# Fitting a minibinder to a DUF2004 protein

The target is a DUF2004 domain-containing protein from Betaproteobacteria, possibly just one domain of it. Its site spans strands, helices and a loop, mixing hydrophobic and charged side chains.

Target sequence: MTQFSLPVVGTLDFPADTDGYWEFSLELAGRTVRFDVNVEGGEMTKSLLDTVKSFVIDAVRFDSSARSAIRTDFADDSEGSSSLYLIHHVDELSDEEREKYFGSKDAESLGVDQLLKALYLKRIGLYPDSDDYAAVFDYTVDEDATDYILAVEFDESGEVFGISMDS

The starting minibinder, 69 residues long: MSAREEFREQLRRRVKEEGIEGFDAELEAEAEAFYDKQVAARGVKPGSPEILRLVASALALIRFLLKAR

Every structure and binding effect described here is computed, not measured. Each mutant is made from the best design so far, the incumbent, and compared with it. Replacements carry forward only when the mutant beats the incumbent.

## Along binder helix 2

Problem: What does F34->M do in the binder's second helix?

Solution: It brings a large predicted loss. F34 rests against target L26 and I57, whereas the methionine mutant cannot be placed reliably. A flexible chain may fill that hydrophobic space less well than the ring.

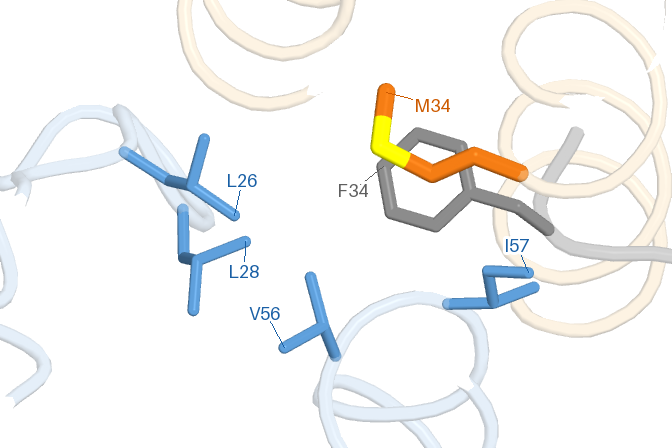
F34->M beside target L26 and I57, with the old side chain gray, the new one orange and target residues blue. Each close-up shows one of several predicted models, with close polar atoms joined by dashes; a bond that most other predictions lack is treated as absent in the text.

Problem: Does shortening a binder acid, E26->D, matter?

Solution: It is predicted to destabilize the complex greatly. Neither acid touches the target consistently here. Binder F34 loses target I57 and binder R42 gains target A29, but these changes do not clearly explain the loss.

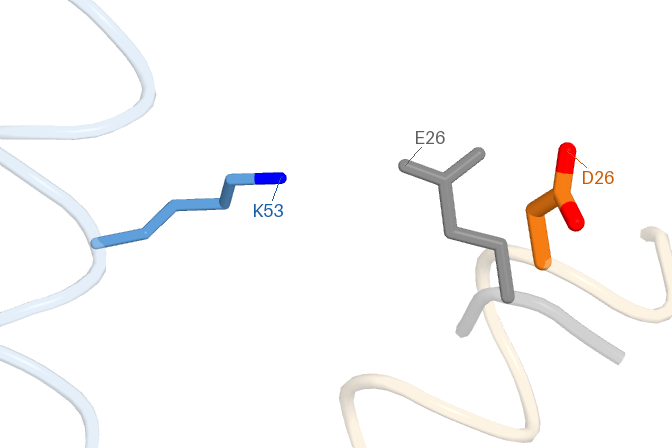
E26->D near target K53.

Problem: How does the binder fare with K37->S?

Solution: The mutant is more likely to bind, by the model, and becomes the incumbent. K37 lies against target I57 and D58, forming a salt bridge with the latter. Serine instead hydrogen-bonds to the I57 backbone, suggesting that a short side chain fits better this close to the target helix.

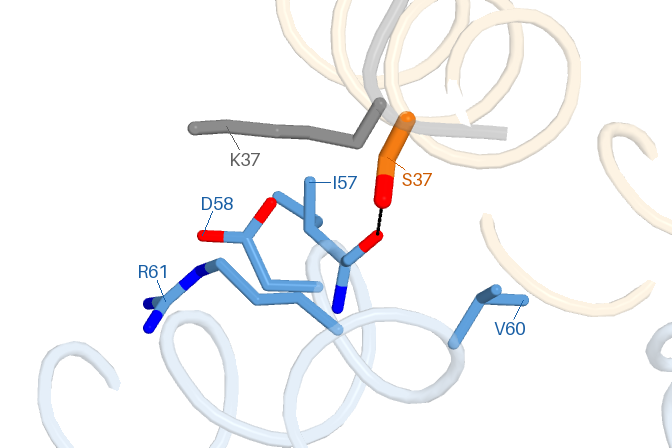
K37->S beside target I57 and D58.

## Along binder helix 3

Problem: What follows from F64->L in the binder's third helix?

Solution: The predicted loss is large. F64 nestles among target W22, F24, V37, L49 and V52, while leucine yields no dependable binding arrangement. Leucine is hydrophobic too, but probably too small to fill this pocket.

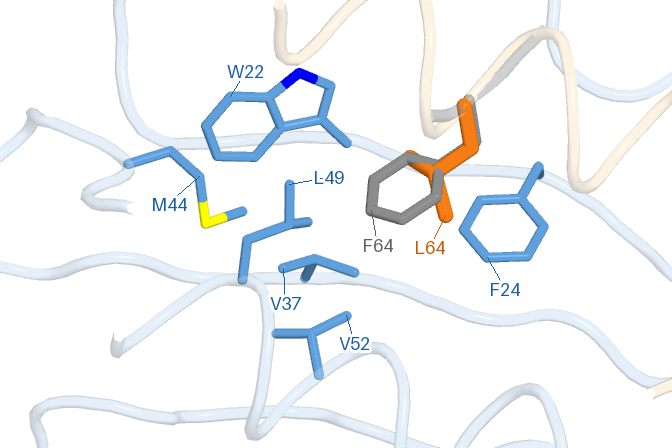
F64->L overlaid on the earlier pose, among target W22, F24, V37, L49 and V52.

Problem: What about a longer polar side chain on the binder, S57->N?

Solution: Predicted binding is essentially unchanged, so serine stays. Both residues touch target L26 and hydrogen-bond to the backbone of target E27. Binder R53 gains a bond to that backbone as binder Q38 loses one, perhaps an even trade.

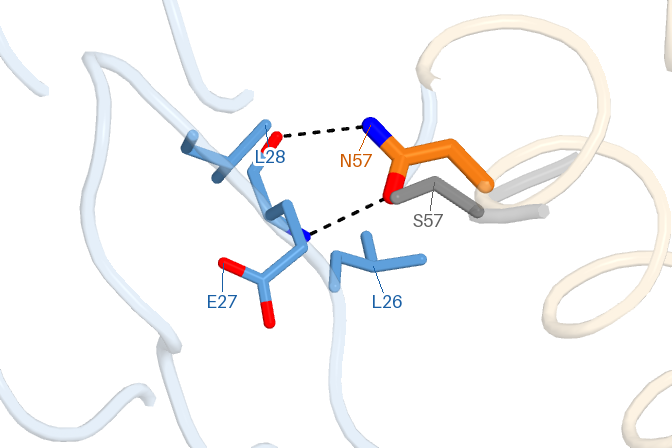
S57->N beside target L26, E27 and L28.

Problem: How does adding a ring to the binder, A60->F, play out?

Solution: By the model, binding becomes far less likely. A60 touches target V9, and with phenylalanine no convincing complex emerges. The ring may be too bulky to sit against the target's strands.

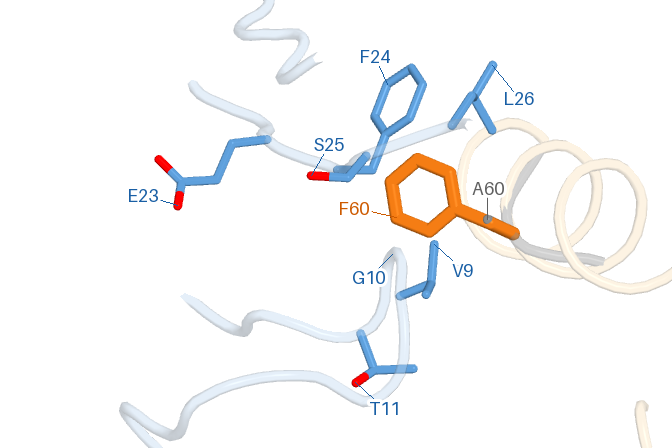
A60->F overlaid on the earlier pose, near target V9, F24 and L26.

Problem: What is the effect of L65->N on the binder?

Solution: It is predicted to destabilize the complex severely. L65 leans on target K53, and the mutant's placement is uncertain. Lysine's hydrocarbon stem plausibly suits leucine better than a polar amide.

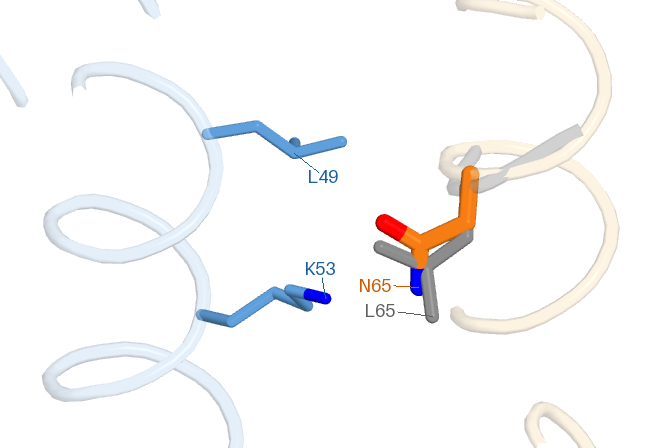
L65->N overlaid on the earlier pose, beside target L49 and K53.

Problem: And A68->K, near the binder's C-terminus?

Solution: A large predicted loss follows. A68 sits against target W22 and M44, but the lysine mutant finds no trustworthy fit. A long, charged chain probably sits badly against these hydrophobic neighbours.

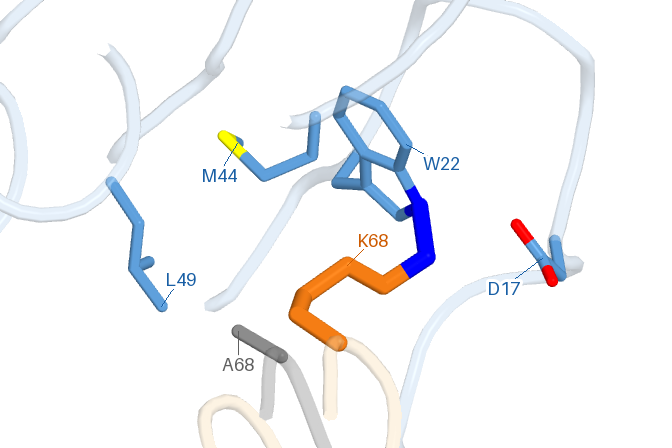
A68->K near target W22 and M44.

## Polar and hydrophobic contacts across both helices

Problem: What happens when S37->A removes a binder hydroxyl?

Solution: Predicted binding holds about level, and S37 is kept. Alanine gives up the backbone hydrogen bond to target I57 and only grazes I57, D58 and V60. Serine's advantage over lysine therefore seems to come more from small size than from that bond.

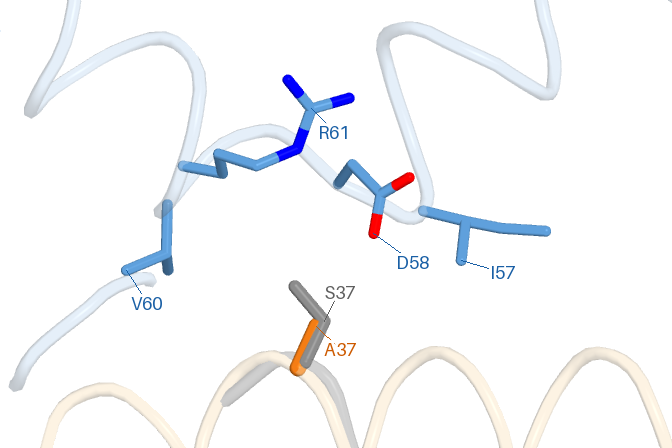
S37->A beside target I57, D58 and V60.

Problem: How does the binder respond to L61->D?

Solution: It is much less likely to bind, by the model. L61 only brushes target L26, V56 and I57, yet aspartate leaves the docking unresolved. Burying a charge among those hydrophobic residues is probably costly.

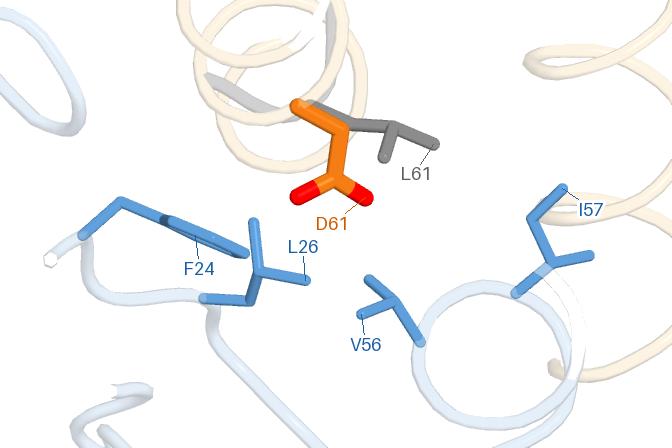
L61->D overlaid on the earlier pose, near target L26, V56 and I57.

Problem: What comes of reversing a binder charge with K67->E?

Solution: The result is a large predicted loss. K67 forms a salt bridge with target D13, while glutamate merely skims target P15 and W22 and may be repelled by D13. Binder F34 also loses target I57, and binder Q38 loses its bond to the target E27 backbone.

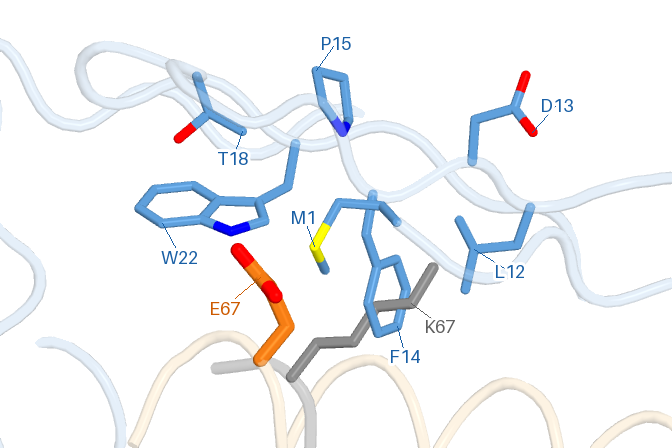
K67->E near target D13, P15 and W22.

Problem: What do the binder replacements S37->K, Q38->Y and F64->R do together?

Solution: They are predicted to destabilize the complex sharply. In the incumbent, S37 and Q38 hydrogen-bond to the target backbone at I57 and E27, Q38 also touches target L28 and V60, and F64 fills its pocket. The mutant has no reliable placement. Arginine in a hydrophobic pocket is a plausible cause, but its effect is not isolated.

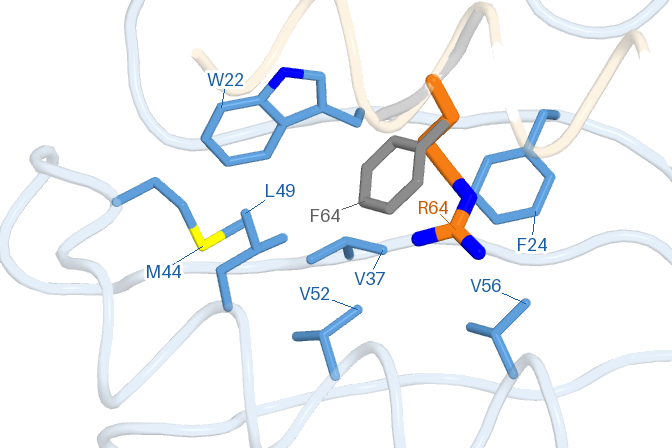
F64->R overlaid on the earlier pose, among target W22, F24, V37 and L49.

## Facing the target's helix and strand

Problem: Where does E30->Y leave the binder?

Solution: There is no clear predicted gain or loss, so E30 remains. Both side chains contact target K53 and I57, but tyrosine trades the K53 salt bridge for a hydrogen bond to its backbone. The binder shifts, pressing its L61 against target F24, L26 and V56, while its F34 loses target I57 and its Q38 loses the bond to target E27. These changes may cancel out.

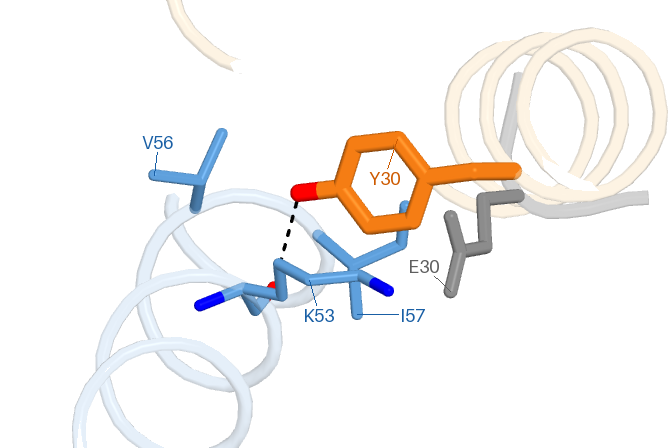
E30->Y beside target K53, V56 and I57.

Problem: What does A60->T change for the binder?

Solution: It is predicted to stabilize the complex and joins S37 in the incumbent. Where alanine touches target V9, threonine lies against target F24 and L26. Binder Q38 gains a hydrogen bond to the target A29 backbone, while binder S37 loses its bond to target I57. Threonine seemingly reaches the strand without the crowding suspected for phenylalanine.

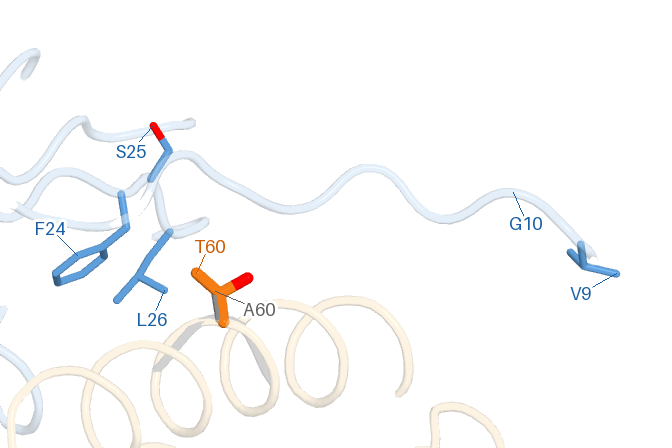
A60->T near target V9, F24 and L26.

Problem: How do F34->L, S57->N and L61->F fare together in the binder?

Solution: They give a predicted gain, and all three carry forward. F61 settles against target K53, V56 and I57, where leucine made only glancing contacts. L34 keeps target I57 but gives up L26 and L28, and N57 retains serine's contacts.

Elsewhere, binder A33 and S37 close in on target I57, and S37 regains its backbone bond. Binder E26 loses a salt bridge to target K53, binder E30 loses target I57, and binder Q38 loses its bond to target E27. The new ring may compensate for the one removed, but no single replacement can take the credit.

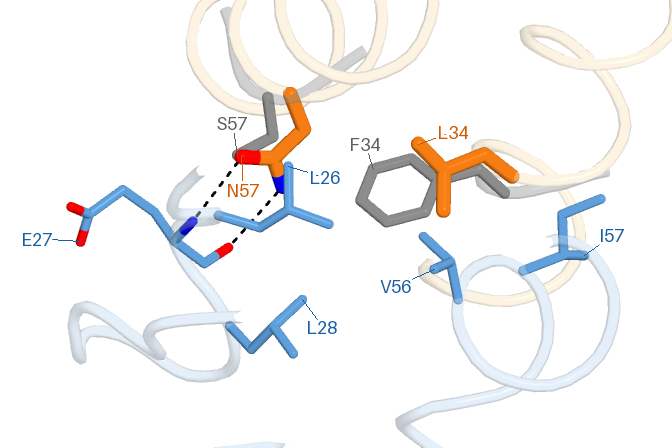
F34->L and S57->N near target L26, E27, L28 and I57.

## The pocket at target W22 and F24

Problem: What does F64->L do in this remodelled binder?

Solution: Once again, the predicted loss is large. The binder shifts, and leucine keeps target W22 and F24 and adds F14, but loses V37, L49 and V52. Binder K67 gains target F14, and binder A68 moves from target M44 to L49. Leucine apparently cannot span the pocket as the ring does.

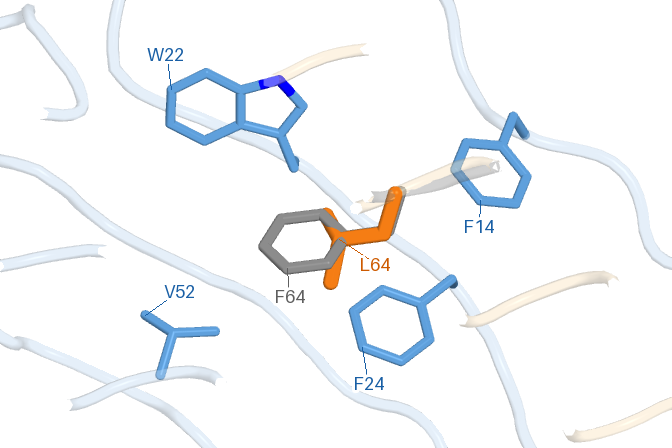
F64->L with the old binder overlaid on the new pose, near target F14, W22, F24 and V52.

## The whole interface

The best design carries F34->L, K37->S, S57->N, A60->T and L61->F. By the model, it is far more likely to bind than the starting design, and its interface is predicted with confidence.

Final sequence: MSAREEFREQLRRRVKEEGIEGFDAELEAEAEALYDSQVAARGVKPGSPEILRLVANALTFIRFLLKAR

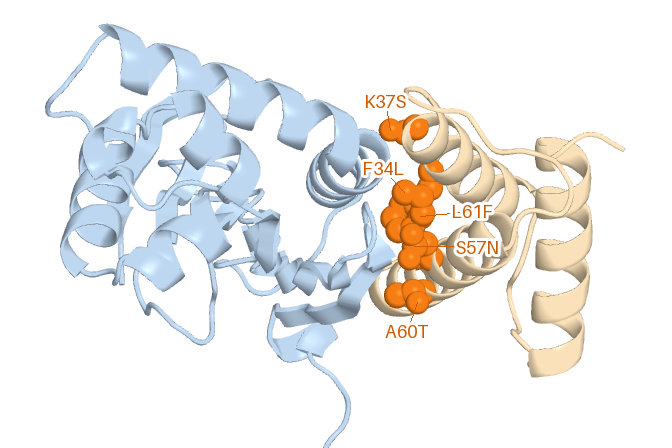
The final complex, with the target pale blue, the binder pale orange and side chains that differ from the start as orange spheres.

The predictions favor a largely hydrophobic face on binder helix 3. F64 fills the pocket of target W22, F24, V37, L49 and V52, L65 covers target L49 and K53, and small A68 meets target M44. Binder position 60 suits a modest side chain such as threonine against target F24 and L26. Phenylalanine at 61 and leucine at 34 are favored as part of a combination, both touching target I57.

Around that core, the predictions favor a small residue at binder position 37, serine or asparagine at 57 to bond with the target E27 backbone, and lysine over glutamate at 67. Position 30 accepts glutamate or tyrosine beside target K53. They disfavor leucine at 64, a bulky ring at 60, and the charged or polar residues tried at 61, 65 and 68. In the starting design they also disfavor methionine at 34 and, for unclear reasons, aspartate at 26.